The target is an acyl carrier protein from Streptomyces.

Target sequence: MIEDIVSAVVGRPVAAEDNFYDLGGTSLQAIRICTRIRKEAGVRISPEALFNSENIGEFAAAVAELRHAS

Starting nanobody, numbered sequentially along the chain: QVQLQESGGGLVQAGGSLRLSCAASGRTSNILALGWFRQAPGKEREFVATVDWNSNDIVYADFVKGRFTLSRDNAKNMVYLQMNSLKPEDTAVYYCGALSQSYVGGKRRVDYYWGQGTQVTVSS

In silico complex, binder last:
């Protein structure tokens, strides 16, 4: 789910070990990703979490934790 | 770091218009995106609109539906939110928010910086 959302917004396949900054991810893409996560999963997560995560897998784990806490 | 000053809020009747302004100062060269969020009483802060500082591309929240227009004055480091066709459910504190980068211990970090907010009240 999270990897698919990131891949769709970035416009290329992404893997759990990819780093969003190293992929060339932009602030607009990060905002779009977080907006889709809010809409599709009901989880509020901020764009800085995506930029500051070591990789997409770490970001996905953060989303999953917030989903359980809701 | 980055400092943000909002203005332009107020009381307006439903169907009316307001124009919000946000002035950015401080380390504005590190801004990645600048835009608007809002928080209604008893609700979480929600995204409204933002502009990417490098590309000038703009994203709007779905609820905007063409009623709000974000614009930018690069020479003054300002963004504006023109709010038309206002509804009572638009009542909220509107925050200017900057997504900005910095380096901590040689590592790149990205954080949001917020203004103090400006109240928008839409009466029926």
């Amino acid at each position: 789910m999270i990897e698919d959302i990131v891949s769709a917004v970035v416009g290329r396949p992404v893997a759990a070990e990819d780093n969003f900054y190293d992929l060339g991810g932009t602030s607009l893409q990060a905002i779009r990703i977080c907006t889709r996560i809010r809409k599709e999963a009901g989880v509020r997560i901020s764009p800085e979490a995506l930029f500051n995560s070591e990789n997409i897998g770490e970001f996905a784990a953060a989303v999953a934790e917030l989903r359980h806490a809701s | 770091q980055v400092q943000l000053q909002e203005s332009g809020g107020g009381l307006v009747q439903a169907g009316g218009s307001l124009r919000l302004s946000c002035a950015a100062s401080g380390r504005t060269s590190n801004i990645l995106a600048l835009g608007w969020f809002r928080q209604a009483p008893g609700k979480e802060r929600e995204f409204v609109a933002t502009v990417d500082w490098n590309s000038n591309d703009i994203v709007y929240a779905d609820f905007v539906k063409g009623r709000f227009t974000l614009s930018r004055d690069n020479a003054k480091n300002m963004v504006y939110l023109q709010m038309n066709s206002l509804k009572p459910e638009d009542t909220a504190v509107y925050y200017c928010g900057a997504l900005s980068q910095s380096y901590v211990g040689g590592k790149r970090r990205v954080d949001y910086y917020w203004g103090q907010g400006t109240q928008v009240t839409v009466s029926s």

Everything said here about structures and binding comes from computational prediction, not measurement.

## Step 1: Positions 52 and 57

Problem: What happens when the binder's CDR2 takes two mutations, D to H at position 52 and D to M at position 57?

Solution: The variant is predicted to bind much more weakly. D52 hydrogen-bonds to target S27 and rests against L28, which D57 only grazes. The variant has no reliable pose. Losing the hydrogen bond is a plausible cause, but the two mutations cannot be separated here.

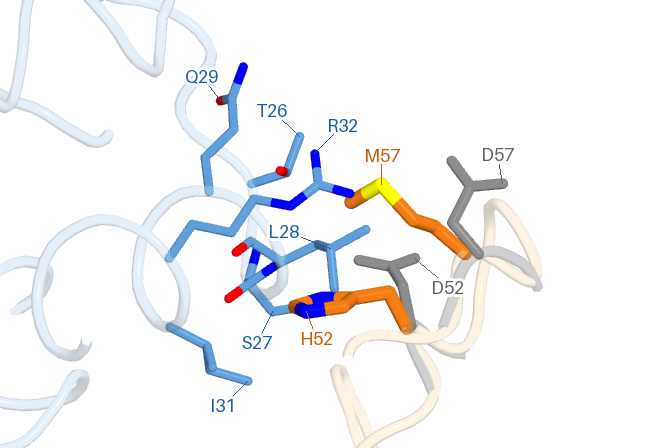
D to H at 52 and D to M at 57, overlaid on the earlier pose near target S27 and L28, with old side chains gray, new ones orange and target residues blue. Each close-up shows one of several predicted models, with close polar atoms joined by dashes; the text follows the consensus of the predictions, so the two can differ.

## Step 2: Position 99

Problem: How does L to H at position 99, in CDR3, affect the binder?

Solution: It is expected to hurt. L99 lies against target S27 and F51, and with histidine the model cannot place the binder confidently. A polar ring may be a poor substitute for leucine beside the nonpolar F51.

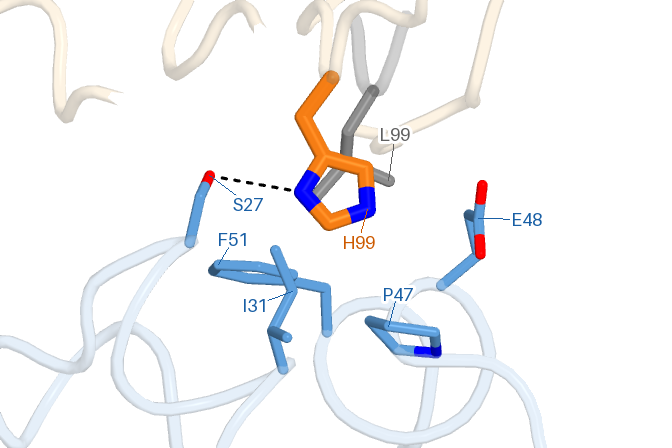
L to H at 99, with target S27 and F51.

## Step 3: Position 52

Problem: What does D to P at binder position 52 do?

Solution: The mutation is predicted to be strongly deleterious. No dependable pose emerges. Proline's side chain cannot reproduce the hydrogen bond to target S27, and its ring may also strain CDR2.

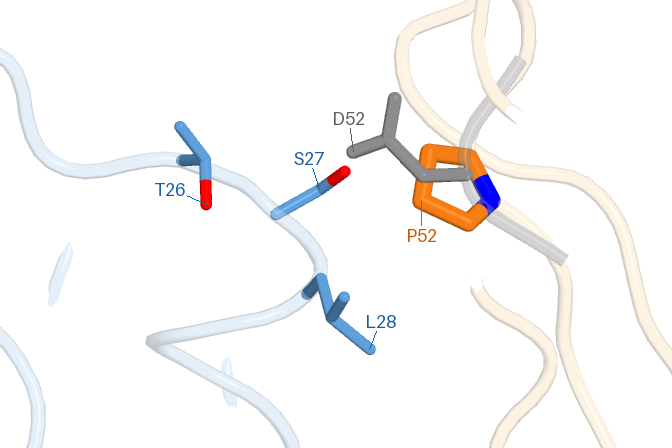
D to P at 52, with target T26, S27 and L28.

## Step 4: Positions 32 and 112

Problem: How does the binder fare with L to Y at position 32 in CDR1 and Y to F at position 112 in CDR3?

Solution: It is less likely to bind, by the model. In the current lead, L32's backbone hydrogen-bonds to target S27, while Y112 sits against P47 and E48. The variant's placement is uncertain, and either the added bulk at 32 or the missing hydroxyl at 112 could be responsible.

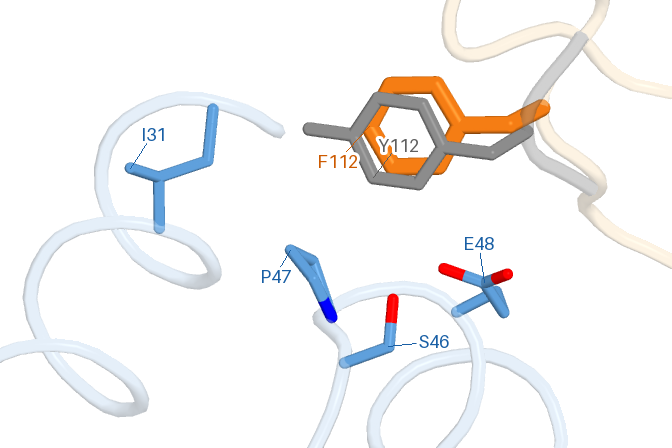
Y to F at 112, with target P47 and E48.

## Step 5: Positions 108 and 112

Problem: What follows from R to I at position 108 and Y to D at position 112, both in CDR3?

Solution: Together they are expected to hurt badly. Binder R108 leans on target Y21, and Y112 covers P47 and E48. No convincing pose remains. Aspartate would bring negative charge toward E48 while giving up a broad ring, though the mutation at 108 may matter too.

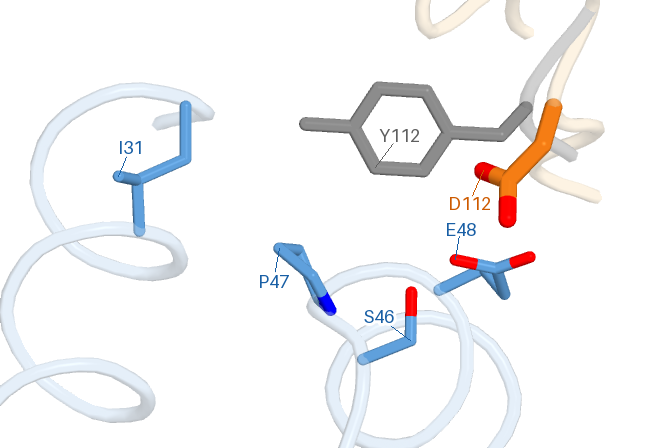
Y to D at 112, overlaid on the earlier pose near target P47 and E48.

## Step 6: Position 52

Problem: What is the effect of D to W at binder position 52?

Solution: Predicted binding is far weaker. The model finds no settled arrangement. Tryptophan is probably too large for the space beside target S27 and L28, and it lacks aspartate's hydrogen-bond acceptors.

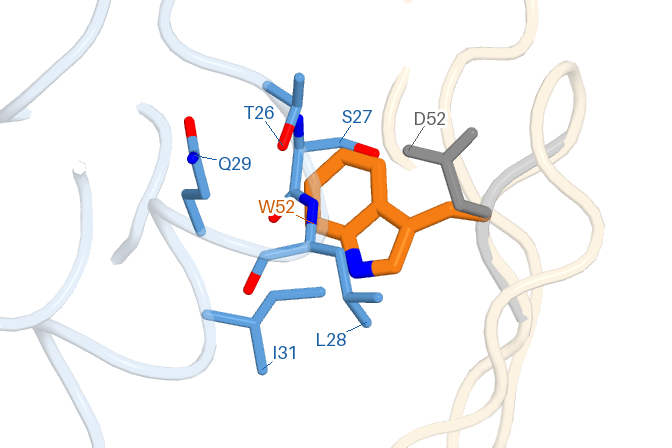
D to W at 52, overlaid on the earlier pose near target S27 and L28.

## Step 7: Position 52

Problem: And what about D to N at the same position?

Solution: This mutation is predicted to be highly deleterious as well. Asparagine nearly matches aspartate in size and can form hydrogen bonds, yet the pose becomes unreliable. Taken with proline and tryptophan, this suggests that the carboxylate itself matters. It may grip the start of the target helix at S27, since helix N-termini generally welcome negative charge.

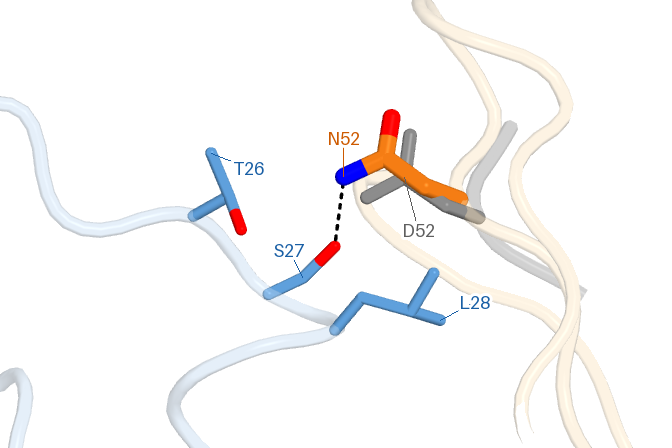
D to N at 52, with target T26, S27 and L28.

## Step 8: Position 99

Problem: How does the binder respond to L to R at position 99?

Solution: The variant is predicted to bind more weakly. Leucine's fit against target S27 and F51 gives way to an uncertain pose. Like histidine, arginine puts a polar group where a nonpolar one seems preferred.

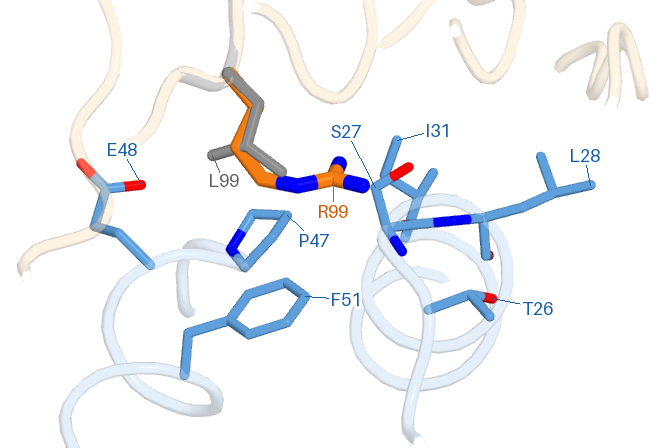
L to R at 99, overlaid on the earlier pose near target S27 and F51.

## Step 9: Positions 59 and 101

Problem: What comes of V to I at position 59 in CDR2 together with Q to I at position 101 in CDR3?

Solution: The variant is predicted to bind much more tightly and becomes the current lead. Binder I59 keeps valine's contacts with target L28 and R32 and also reaches I31. Q101 has no consistent partner, whereas I101 settles against target Y21.

Elsewhere, binder R108 gains a salt bridge to target D22, and Y112 a backbone hydrogen bond to E48. Both isoleucines plausibly bury more nonpolar surface, but neither can be credited alone.

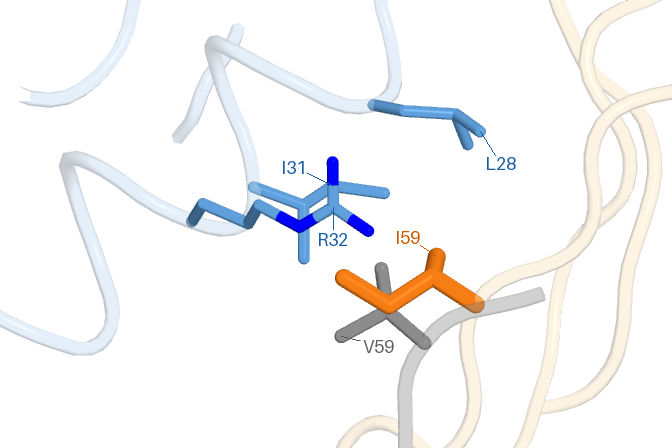
V to I at 59, with target L28, I31 and R32.

## Step 10: Position 109

Problem: What does R to V at position 109, in CDR3, do to the current lead?

Solution: It is expected to hurt considerably. Either side chain only brushes target N52, so the direct contact explains little. Nearby, binder V110 gains contact with target E48 and D111 no longer sits close to it, but Y112 loses both its packing and its hydrogen bond there. The effect may be indirect, through a shift of the loop.

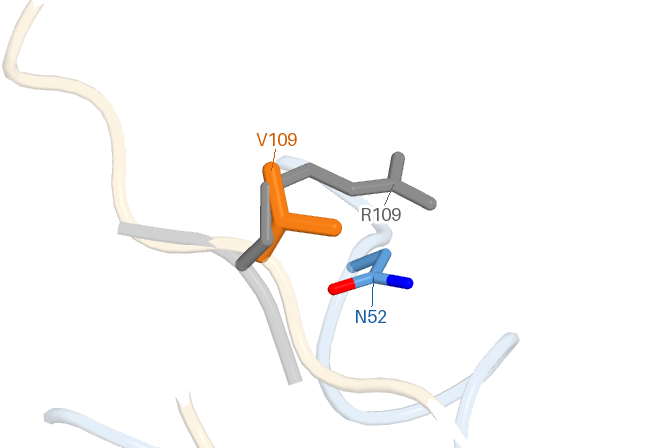
R to V at 109, with target N52.

## Step 11: Position 32

Problem: How does L to H at binder position 32 turn out?

Solution: The variant is far less likely to bind, by the model. In the current lead, L32 makes only glancing contact with target S27 and F51, yet histidine leaves no trustworthy pose. Such light contacts do not explain the loss, and leucine may be helping to shape CDR1.

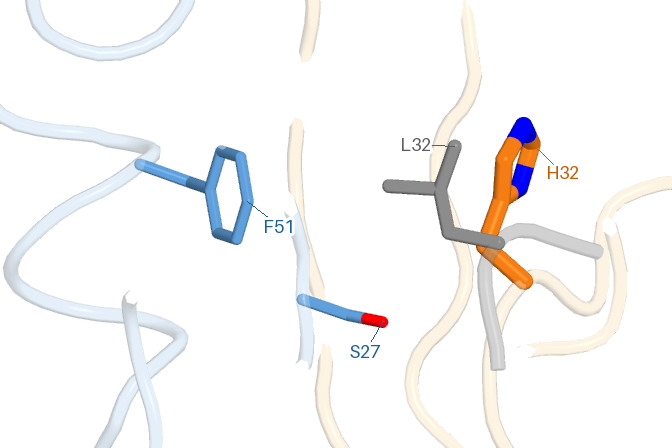
L to H at 32, with target S27 and F51.

## Step 12: Positions 32 and 111

Problem: What happens with L to P at position 32 in CDR1 and D to L at position 111 in CDR3?

Solution: The pair is predicted to be strongly deleterious. Binder D111 sits near the like-charged target E48, so removing its charge could be useful, but the variant cannot be placed with confidence. Proline may distort CDR1 beside target S27, or leucine may suit 111 poorly.

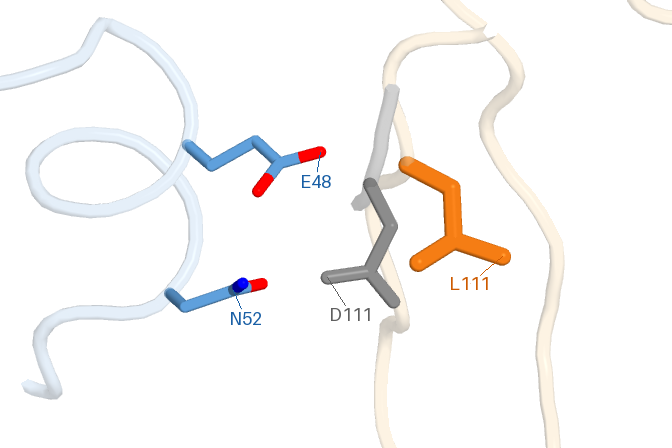
D to L at 111, with target E48 and N52.

## Step 13: Positions 32 and 109

Problem: What is the result of two binder mutations, L to Y at position 32 and R to Y at position 109?

Solution: Binding is predicted to weaken sharply. Both original residues touch the target lightly, L32 at S27 and F51, and R109 at N52. With the tyrosines, the pose is unresolved. Every variant altering L32 has fared worse, which casts suspicion on that position without clearing 109.

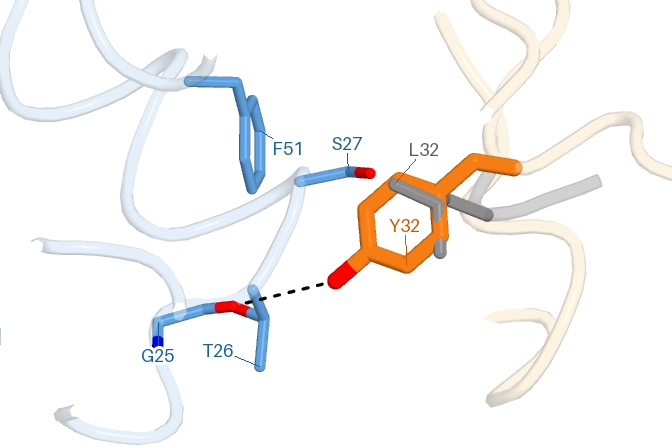
L to Y at 32, with target S27 and F51.

## Step 14: Position 99

Problem: What does L to I at binder position 99 change?

Solution: The variant is predicted to bind much more weakly. Isoleucine contacts target I31 in place of S27 and F51. Binder V110 gains contact with target E48 and D111 moves away from it, while Y112 loses its hydrogen bond there. Nonpolar character is apparently not enough at 99, where leucine's shape also seems to count.

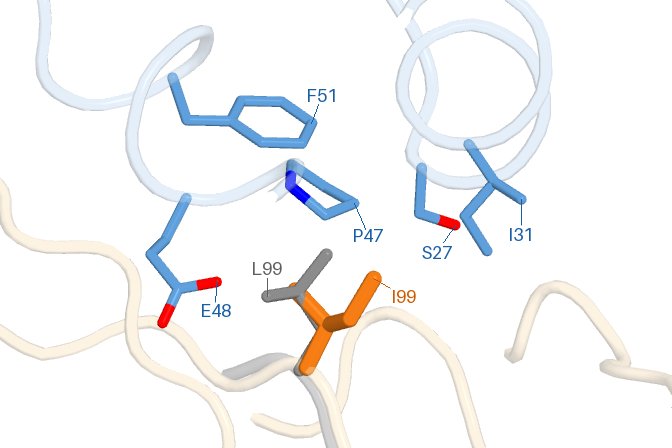
L to I at 99, with target S27, I31 and F51.

## Step 15: Position 111

Problem: How does D to S at binder position 111 perform?

Solution: It is predicted to be beneficial, and the variant becomes the current lead. Aspartate holds a negative charge close to target E48, whereas the small, neutral serine only skims that residue. No new contact appears, so relief of repulsion is the likely reason.

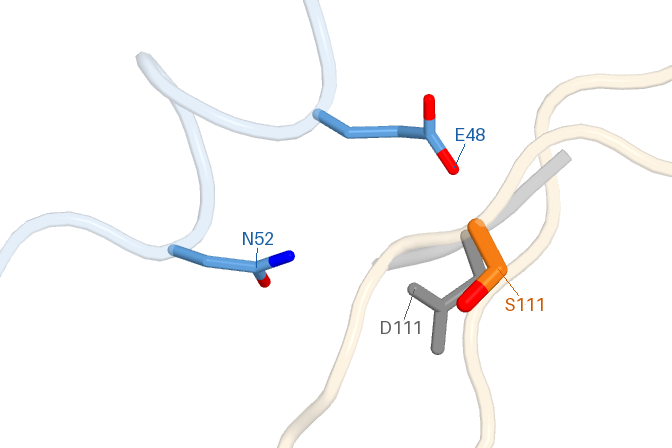
D to S at 111, with target E48 and N52.

## Step 16: Position 112

Problem: What is the effect of Y to L at binder position 112?

Solution: A large drop in binding is predicted. Leucine still touches target E48 but loses the backbone hydrogen bond and the contact with P47. Binder L99 trades target F51 for P47, and V110 picks up E48. Tyrosine's broad ring may be what keeps CDR3 seated on this helix.

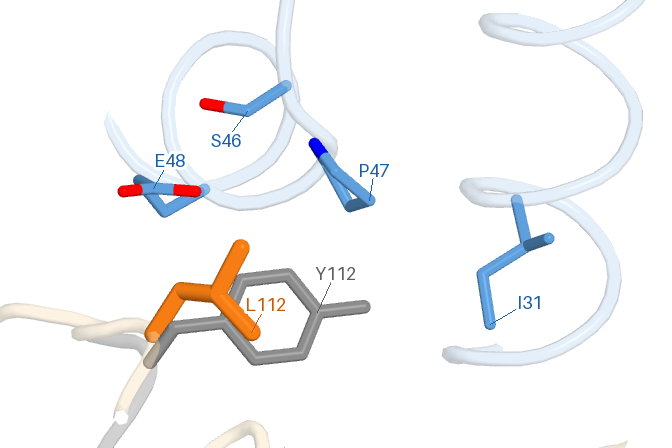
Y to L at 112, with target P47 and E48.

## Step 17: Position 109

Problem: With S111 now in the binder, what does R to V at position 109 do?

Solution: It is predicted to be neutral, and the current lead stays. Position 109 still only brushes target N52, and binder K107 loses a salt bridge to target E54 at no evident cost. The contrast with step 10 suggests that R109 matters mainly when D111 is present, perhaps by balancing its charge.

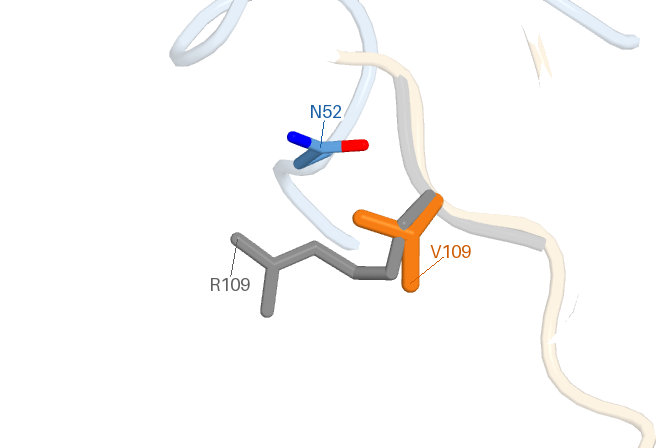
R to V at 109, with target N52.

## Step 18: Position 33

Problem: How does A to G at position 33, in CDR1, affect the binder?

Solution: The mutation is expected to help and is kept. Alanine and glycine both have little contact with target S27, but the neighbouring L32 regains the backbone hydrogen bond to S27 seen in the starting design. Glycine's flexibility may let the loop adopt the necessary geometry.

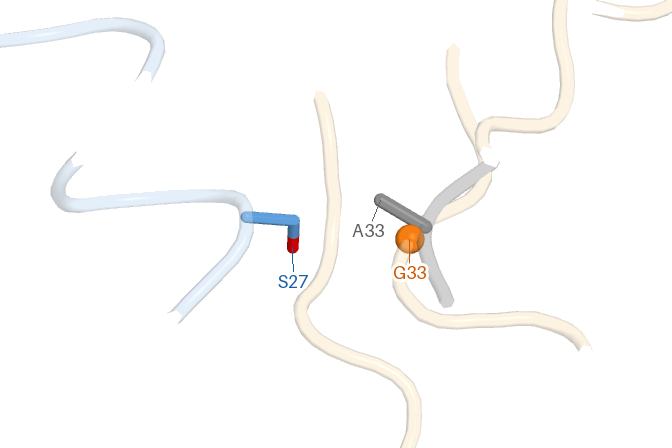
A to G at 33, with target S27.

## The final design

The best design carries A to G at position 33, V to I at 59, Q to I at 101 and D to S at 111. It is predicted to bind much more tightly than the start, with a confidently modelled interface.

Final sequence: QVQLQESGGGLVQAGGSLRLSCAASGRTSNILGLGWFRQAPGKEREFVATVDWNSNDIIYADFVKGRFTLSRDNAKNMVYLQMNSLKPEDTAVYYCGALSISYVGGKRRVSYYWGQGTQVTVSS

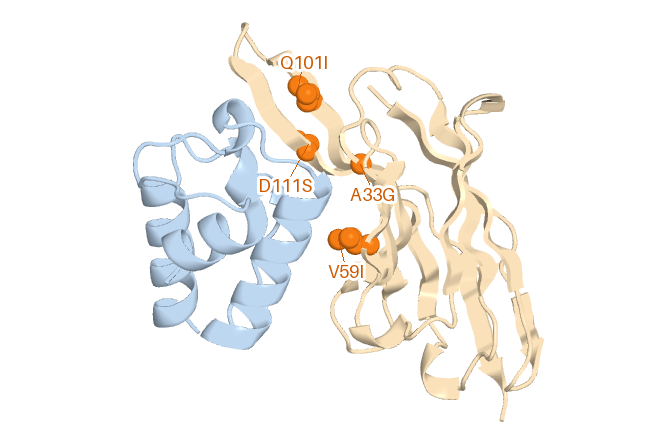
The final complex, with the target pale blue, the binder pale orange and side chains that differ from the start as orange spheres.

## What this target wants

Around target S27, the predictions favor hydrogen bonds from binder D52 and the backbone of L32, with a flexible glycine at 33. They favor nonpolar cover nearby: binder I59 over target L28, I31 and R32, with F47 and T50 also against I31. Target F51 is met by binder L32, L99 and V110, and target Y21 by I101 and R108. Binder Y112 lays its ring against target P47 and E48, and backbone hydrogen bonds link Y112 to E48 and V110 to N52.

The modelled salt bridges pair binder R108, D62 and E44 with target D22, K39 and R44, respectively, although none is tested alone.

The predictions argue against replacing binder L32, D52, L99 or Y112, even with a close relative at 52 or 99. They also disfavor negative charge beside target E48, where a small, neutral serine at binder position 111 does better.